User: The target is a DUF1573 domain-containing protein from Bacteroidales: MKRSLTIISALLLASVCAFAQKEFGSARFDNTVYDFGRVNTKDGAVRCSFSVTNIGDEPLNIFAVTTTCSCTNVVWTRKEIAPGEAGTIDVSYSNDEGPYPFDKALNVYLSCMDRPVILHVKGTAYTAKKKKCK
The starting binder is a nanobody, numbered sequentially along its chain: QVQLVESGGGVVQAGGSLRLSCAASGSYFRLILVAWYRQAPGNVRRLVAAIAIETGIPNYEDSVRGRFTISRDNAENTVSLQMNSLKPEDTAIYYCNVRYVSPSTPDYGSSWGQGTQVTVSS

The predicted pose of the binder on its target:
């Protein structure tokens, strides 16, 4: 009874952790998805930030962050990140593609693993109608 | 599918210089970044320098900053590591790592060289 309950509890915890993965090698992200919600295309660019913590015992570098379109600009910590310290990935989405849902992938290349970590910035763009005139 | 040719290692006296080269070849690929790692006996493999191919932005380990220079040759898919003012503690096997994309394989690719020995004698 007790051993069976322990196994079931461990499996459930593992499933929840796998669904919300934020640790990749020695890198831990605060989030891998940022949702802007509803954004008005007339408000211009929207910005967010991801935090990455070095949870290992070797230096961590963010080598590059690539995007699939010019609508997404990225600035990141260039200095190596010491064990226990954090860096940032700052994202700006131009918000000029028109009034429809968006989901932009970012490929983060780290020193601690060969495959990139995939981040997402998403939301639902809309164009406000003539609020000044009416 | 990306193959690497590493060259330029050898034995040199302290204060000397070496130039490592890493040339990538294959069908229809685009390099994202190239990194040099090194591993001394009994130690883990550690980053030495990296360069993002599209931007030319480099990263350096603190102990080599100012002495080593990583550079790219866009036309040849080649990255070089110029190592100046070499010290005995730079003795290691140096490995080239490339990360790339290919239209025929939507997954991101990574390849490692077989390593080249650098020995700095006092």
């Amino acid at each position: 009874m007790k051993r069976s309950l322990t196994i079931i509890s461990a499996l459930l915890l593992a499933s929840v952790c796998a669904f919300a993965q934020k640790e990749f090698g020695s890198a831990r992200f605060d989030n891998t998805v940022y949702d802007f919600g509803r954004v008005n295309t007339k408000d211009g660019a929207v910005r967010c930030s991801f935090s990455v913590t070095n949870i290992g015992d070797e230096p961590l570098n963010i080598f590059a962050v690539t995007t699939t379109c010019s609508c997404t600009n990225v600035v990141w910590t260039r200095k190596e990140i010491a064990p226990g310290e954090a860096g940032t990935i700052d994202v700006s989405y131009s918000n000029d593609e028109g009034p429809y849902p968006f989901d932009k992938a970012l490929n983060v290349y780290l020193s601690c693993m060969d495959r990139p970590v995939i981040l997402h910035v998403k939301g639902t763009a809309y164009t406000a109608k003539k609020k000044k005139c009416k | 599918q990306v193959q690497l040719v590493e060259s330029g290692g050898g034995v040199v006296q302290a204060g000397g210089s070496l130039r490592l080269s890493c040339a990538a070849s294959g069908s229809y690929f685009r390099l994202i970044l190239v990194a040099w790692y090194r591993q001394a006996p009994g130690n883990v493999r550690r980053l030495v320098a990296a360069i993002a191919i599209e931007t030319g932005i480099p990263n350096y380990e603190d102990s080599v900053r100012g002495r080593f220079t990583i550079s790219r040759d866009n036309a040849e898919n080649t990255v070089s590591l110029q190592m100046n003012s070499l010290k005995p503690e730079d003795t290691a096997i140096y490995y080239c790592n490339v990360r790339y994309v290919s239209p025929s394989t939507p997954d991101y690719g990574s390849s490692w060289g077989q390593g080249t020995q650098v020995t700095v004698s006092s």
Where does it sit?

Advisor: It covers strands and loops around target F63, which meets binder L33, L47, A50 and N59. The binder's CDR2 loop lies by target R78, while CDR3 reaches the target's stretch from L110 to P116. All structures and binding changes here are computed predictions, not measurements.

User: For binding to the target, is the binder's S104D variant an upgrade or a downgrade?

Advisor: Neither; a predicted sideways move. This CDR3 position makes no lasting target contact as serine or aspartate. Binder N59 loses its hydrogen bond to the backbone of target R78, at no apparent cost. The template, meaning the best design so far, remains the starting sequence.

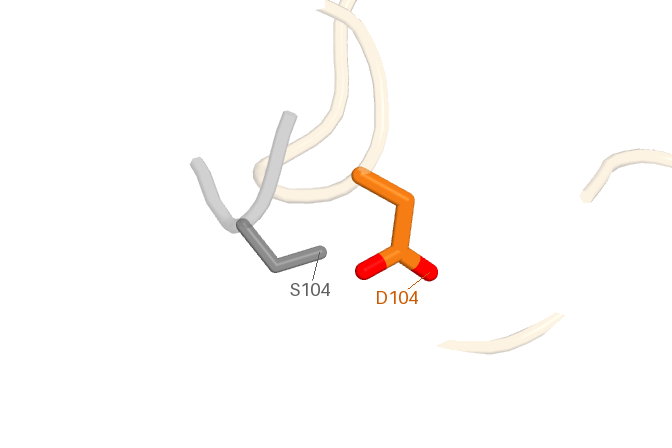
S104D, with the old binder overlaid on the new pose, the old side chain gray and the new orange; target residues, otherwise blue, are too distant to appear. Each close-up shows one of several predicted models, with close polar atoms joined by dashes; the text goes by what most predictions agree on, which may be fewer bonds.

User: If N59M were made, would binding suffer?

Advisor: Yes, predicted binding suffers. In CDR2, methionine rests against target N61 and F63, but its side chain cannot reproduce asparagine's hydrogen bond to the target's R78 backbone. Binder S110 and W112 also lose contacts with target D114, while other contacts form, so the cause may extend beyond this position. The template keeps N59.

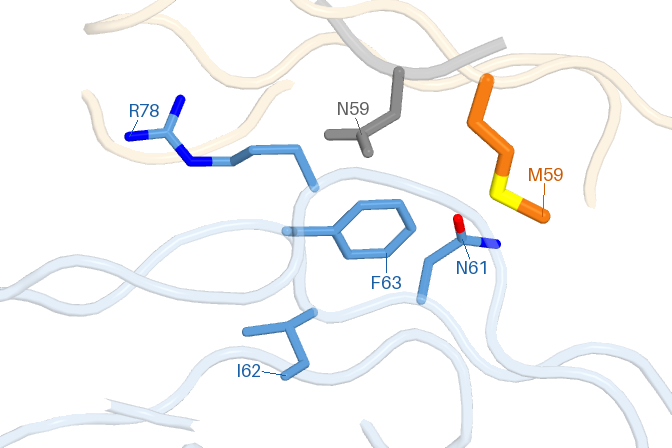
N59M beside target N61, I62, F63 and R78.

User: After S110Y, does the binder attach better than before?

Advisor: No, it is predicted to attach far less well. The small CDR3 serine touches and hydrogen-bonds to target D114. Tyrosine may be too bulky there, though the variant cannot be placed reliably enough to tell. S110 stays.

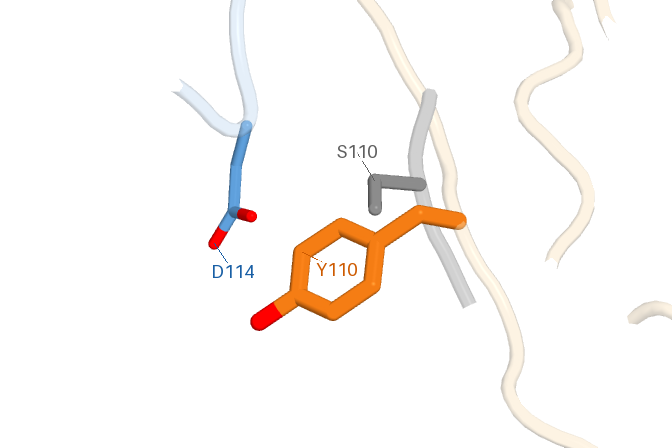
S110Y beside target D114.

User: Might the P58T variant be expected to bind more poorly?

Advisor: No; it is expected to bind better. Proline makes no stable target contact, whereas threonine hydrogen-bonds through its backbone to target R78. Removing proline frees a backbone NH and relaxes the chain's geometry, which may help CDR2 settle. In the framework, binder Y37 gains contact with target F63, and binder R46 forms a salt bridge with target E80, which is no longer near the like-charged binder D62. P58T joins the template.

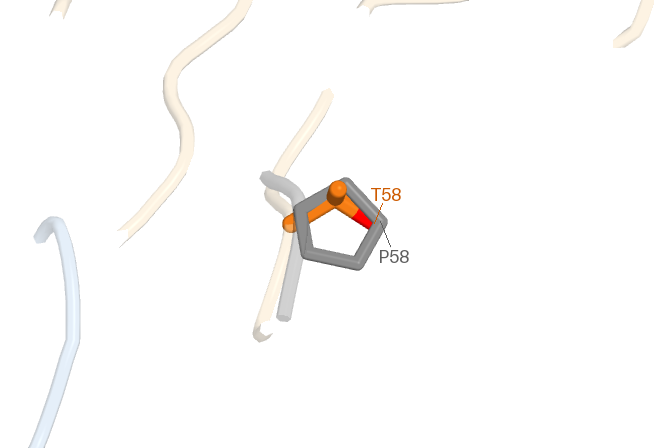
P58T, with the old binder overlaid on the new pose and no target residue near enough to draw.

User: Would N59R hurt the binder's grip?

Advisor: Yes, it greatly weakens the modelled grip. The template's asparagine lies against target R78 and hydrogen-bonds to its backbone. Arginine could bring crowding and charge repulsion, but that is an inference, since the variant's position is uncertain. N59 stays.

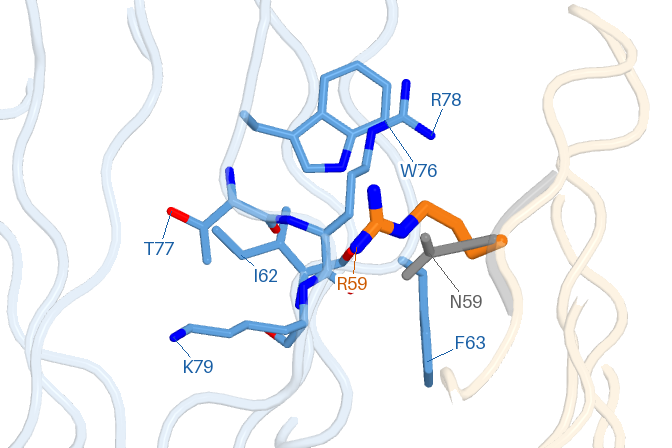
N59R overlaid on the earlier pose, with target I62, F63, W76 and R78.

User: Will the target be bound less tightly after R99I?

Advisor: Yes, far less tightly, by prediction. From CDR3, arginine touches target F63 and D114 and hydrogen-bonds to the backbone of target L110 and M113. Isoleucine only meets target Y109. Its shorter, nonpolar side chain cannot donate those bonds, which probably explains the drop. R99 is retained.

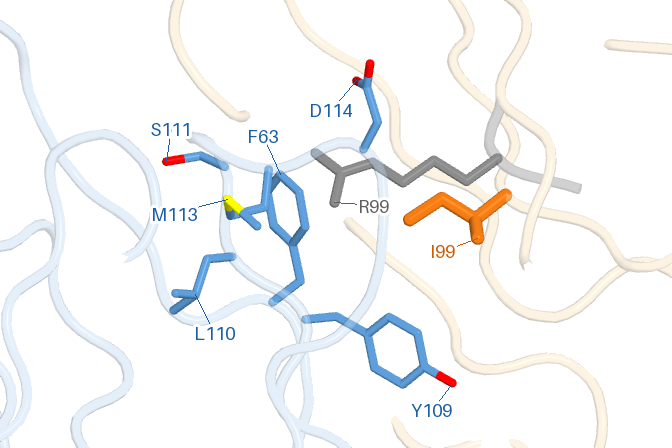
R99I among target F63, Y109, L110, M113 and D114.

User: Is the L33H variant an upgrade or a downgrade?

Advisor: A large predicted downgrade. This CDR1 leucine nestles against the rings of target F63 and Y109. The more polar histidine may suit that hydrophobic patch poorly, although no dependable arrangement emerges to show it. L33 stays.

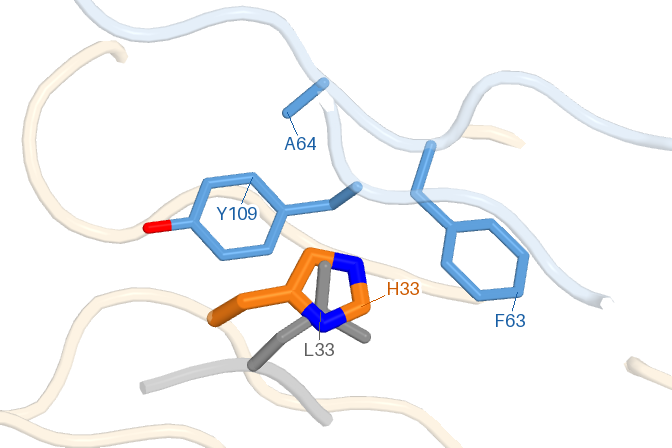
L33H beside target F63, A64 and Y109.

User: If Y108L were made, would binding suffer?

Advisor: Yes, computed binding suffers badly. The CDR3 tyrosine lies along target D114, R115 and P116. Leucine keeps only the last and touches target Y109 as well, apparently a poor exchange for a broad ring against that loop. The template is unchanged.

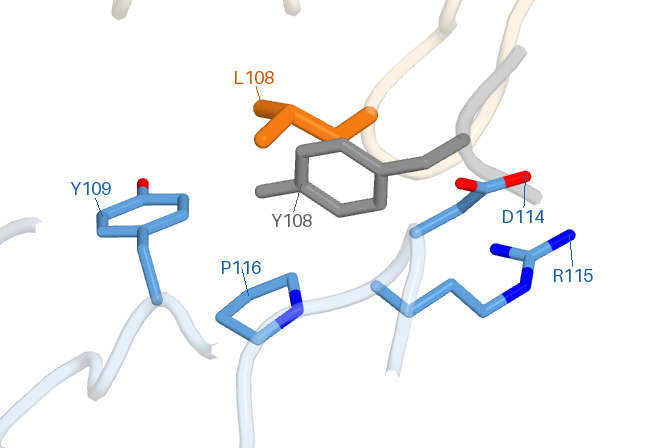
Y108L with target Y109, D114, R115 and P116.

User: With I57L and S110Y together, does the binder attach better?

Advisor: No, it is predicted to attach much less well. In the template, I57 in CDR2 contacts target W76, and binder S110 just grazes target D114. The variant has no trustworthy placement. S110Y was already very damaging alone on the earlier template, so this says little about I57L. Neither is kept.

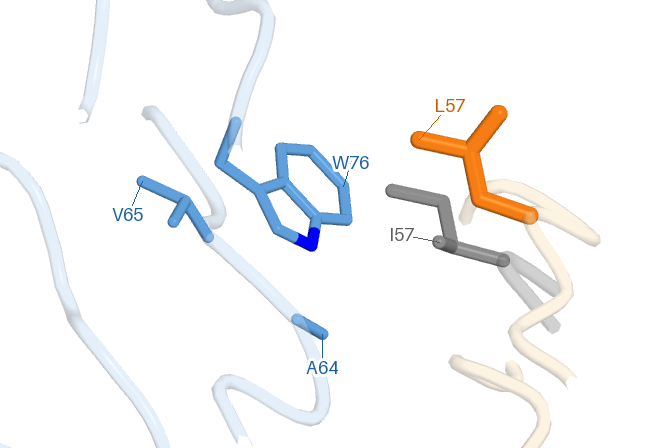
I57L beside target A64, V65 and W76.

User: Might the Y108I variant bind more poorly?

Advisor: Yes, poorer binding is expected. Isoleucine keeps contact with target R115 but gives up target D114 and P116, suggesting that it covers too little of the loop. Binder N59 also loses its bond to the target's R78 backbone. Y108 stays.

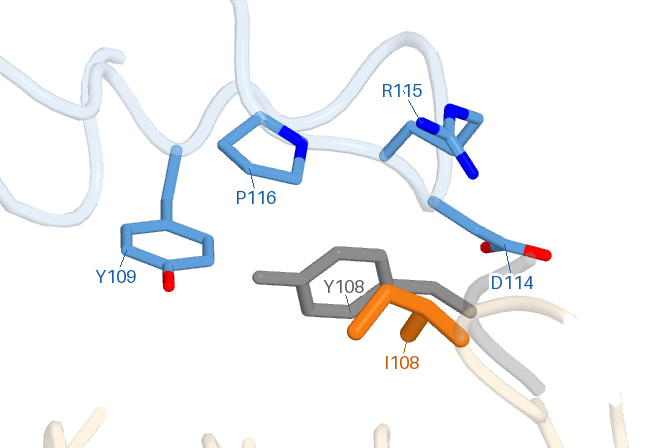
Y108I with target Y109, D114, R115 and P116.

User: Would I57T with Y108R hurt the binder's grip?

Advisor: Yes, the pair weakens predicted binding. Threonine still touches target W76, while arginine retains target R115 and P116 but loses D114. Placing a positive charge beside target R115 may be unfavorable, but the effects of the replacements cannot be separated. The template takes neither.

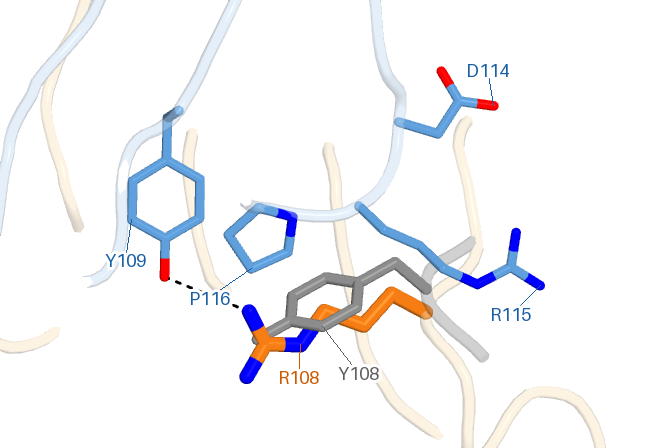
Y108R with target Y109, D114, R115 and P116.

User: Will the target be bound less tightly after L33Y?

Advisor: Yes, much less tightly in the prediction. Tyrosine preserves leucine's contact with target Y109 but not target F63, and binder T58 and N59 lose their hydrogen bonds to target R78. The larger ring may shift the binder enough to disturb CDR2. Leucine remains.

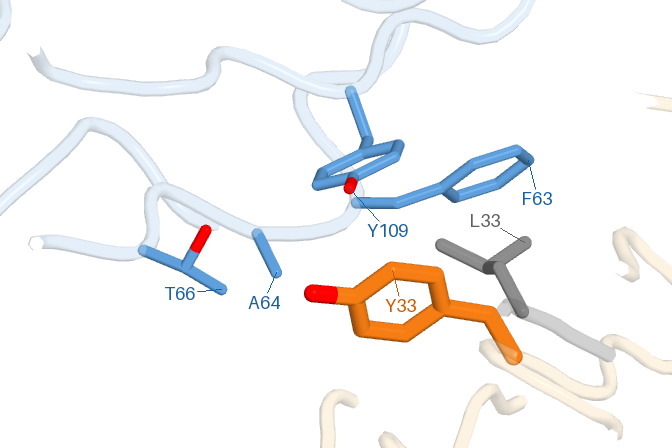
L33Y beside target F63, A64, T66 and Y109.

User: Is L33F with N59D an upgrade or a downgrade?

Advisor: A steep downgrade in computed binding. Phenylalanine adds bulk where leucine meets target F63 and Y109, and aspartate removes the amide that can donate a hydrogen bond to the target's R78 backbone. Either could matter, but the variant's contacts are too uncertain to interpret. Both are dropped.

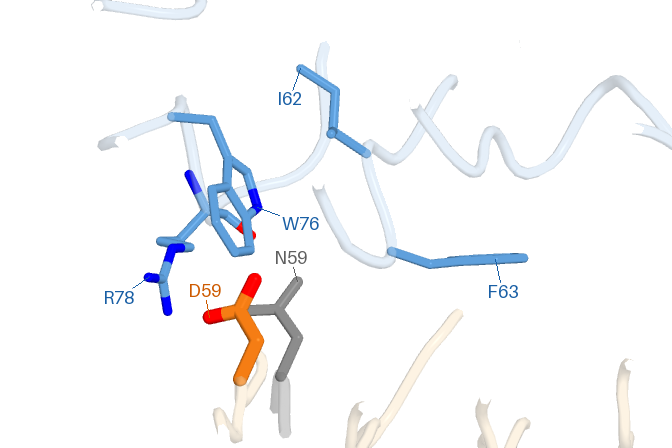
N59D beside target I62, F63, W76 and R78.

User: If Y108A were made, would binding suffer?

Advisor: Yes, it is expected to suffer severely. Of the target loop that tyrosine covers, alanine reaches only P116. Binder L33 also parts from target Y109, and binder N59 from target R78, so the ring may help steady the wider interface. Y108 is retained.

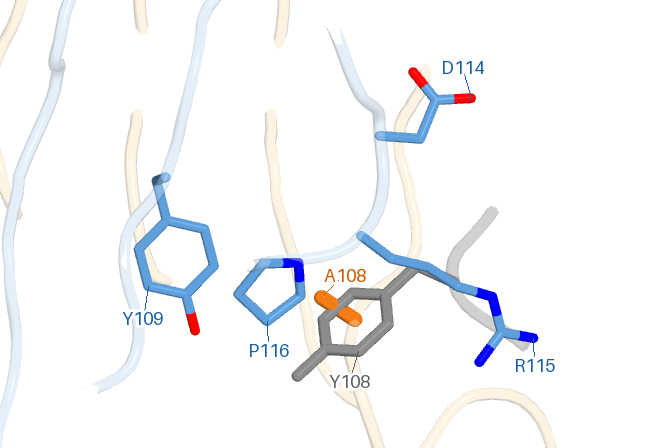
Y108A with target Y109, D114, R115 and P116.

User: After Y100F and D107R, does the binder attach better?

Advisor: Yes, it is predicted to attach better. Both lie in CDR3. Position 100 has no persistent target contact before or after, and D107R gives up a salt bridge with target R115 without gaining a partner. Binder I32 and R99 lose some packing too. The contacts do not explain the gain, and neither replacement can be credited alone. Both enter the template.

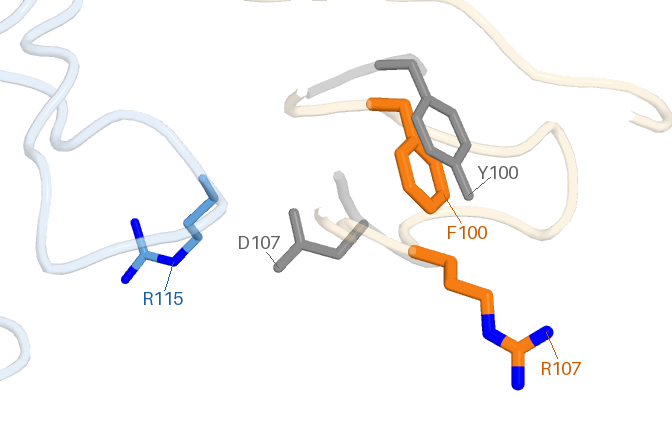
D107R and Y100F with target R115.

User: Might the I57V variant be expected to bind more poorly?

Advisor: No; better binding is expected. Valine keeps isoleucine's contacts with target T66 and W76 while being a carbon smaller. Binder I32 regains target Y109, although binder N59 loses its bond to the target's R78 backbone. The smaller hydrophobic side chain may let the binder seat more comfortably. I57V is carried forward.

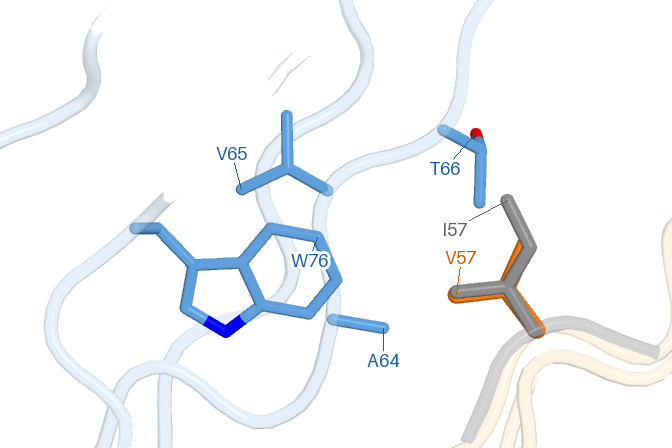
I57V beside target A64, V65, T66 and W76.

User: Would Y108S hurt the binder's grip?

Advisor: Yes, the modelled grip weakens sharply. Serine hydrogen-bonds to the backbone of target D114 and touches target R115, but loses target P116. Binder S110 loses its bond to target D114, and binder R107 comes near the like-charged target R115. The new bond seems unable to compensate for the missing ring, and the template keeps tyrosine.

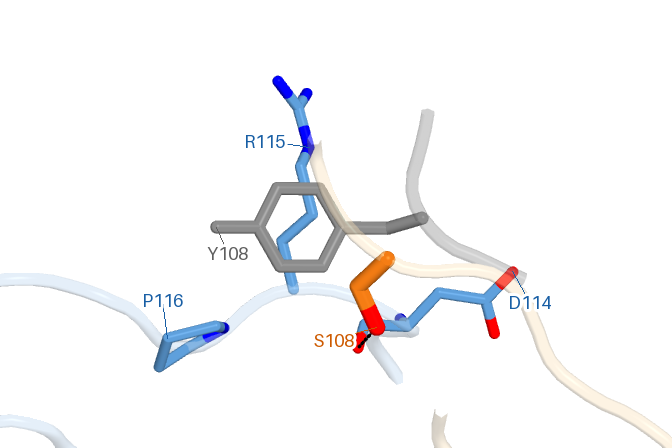
Y108S with target D114, R115 and P116.

User: Which design is best overall?

Advisor: The one carrying I57V, P58T, Y100F and D107R, predicted to bind far better than the start, with a confidently modelled interface: QVQLVESGGGVVQAGGSLRLSCAASGSYFRLILVAWYRQAPGNVRRLVAAIAIETGVTNYEDSVRGRFTISRDNAENTVSLQMNSLKPEDTAIYYCNVRFVSPSTPRYGSSWGQGTQVTVSS

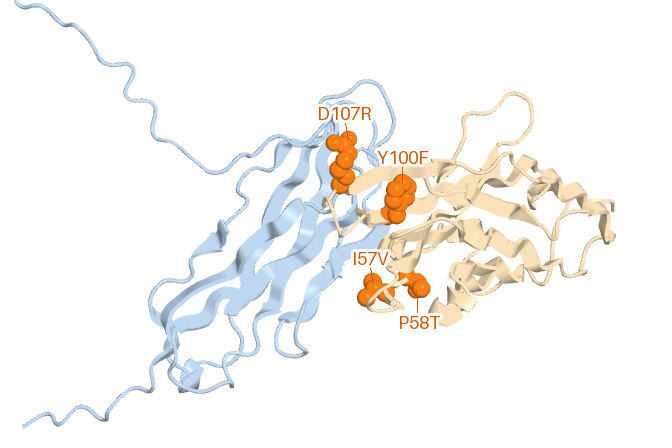
The whole final complex, with the target pale blue, the binder pale orange and side chains that differ from the start as orange spheres.

User: What does this target want from a binder?

Advisor: The predictions favor a hydrophobic cradle for target F63, formed by binder L33, A35, Y37, L47 and A50, with binder I32 and L33 meeting target Y109. In CDR3, they favor arginine at 99 to bond with the backbone of target L110, S111 and M113, tyrosine at 108 to span target D114 to P116, and a small serine at 110 beside target D114.

In CDR2, they favor a compact valine at 57 against target T66 and W76, threonine at 58 with its backbone bonded to target R78, and asparagine at 59, which bonds to target R78 and the target's I62 backbone in the final design. Binder F100 and R107 are favored as a pair, for no evident contact reason.

They argue against histidine or tyrosine at binder position 33, methionine or arginine at 59, isoleucine at 99 and tyrosine at 110. Every variant that removes the binder's Y108 ring is also predicted to bind worse.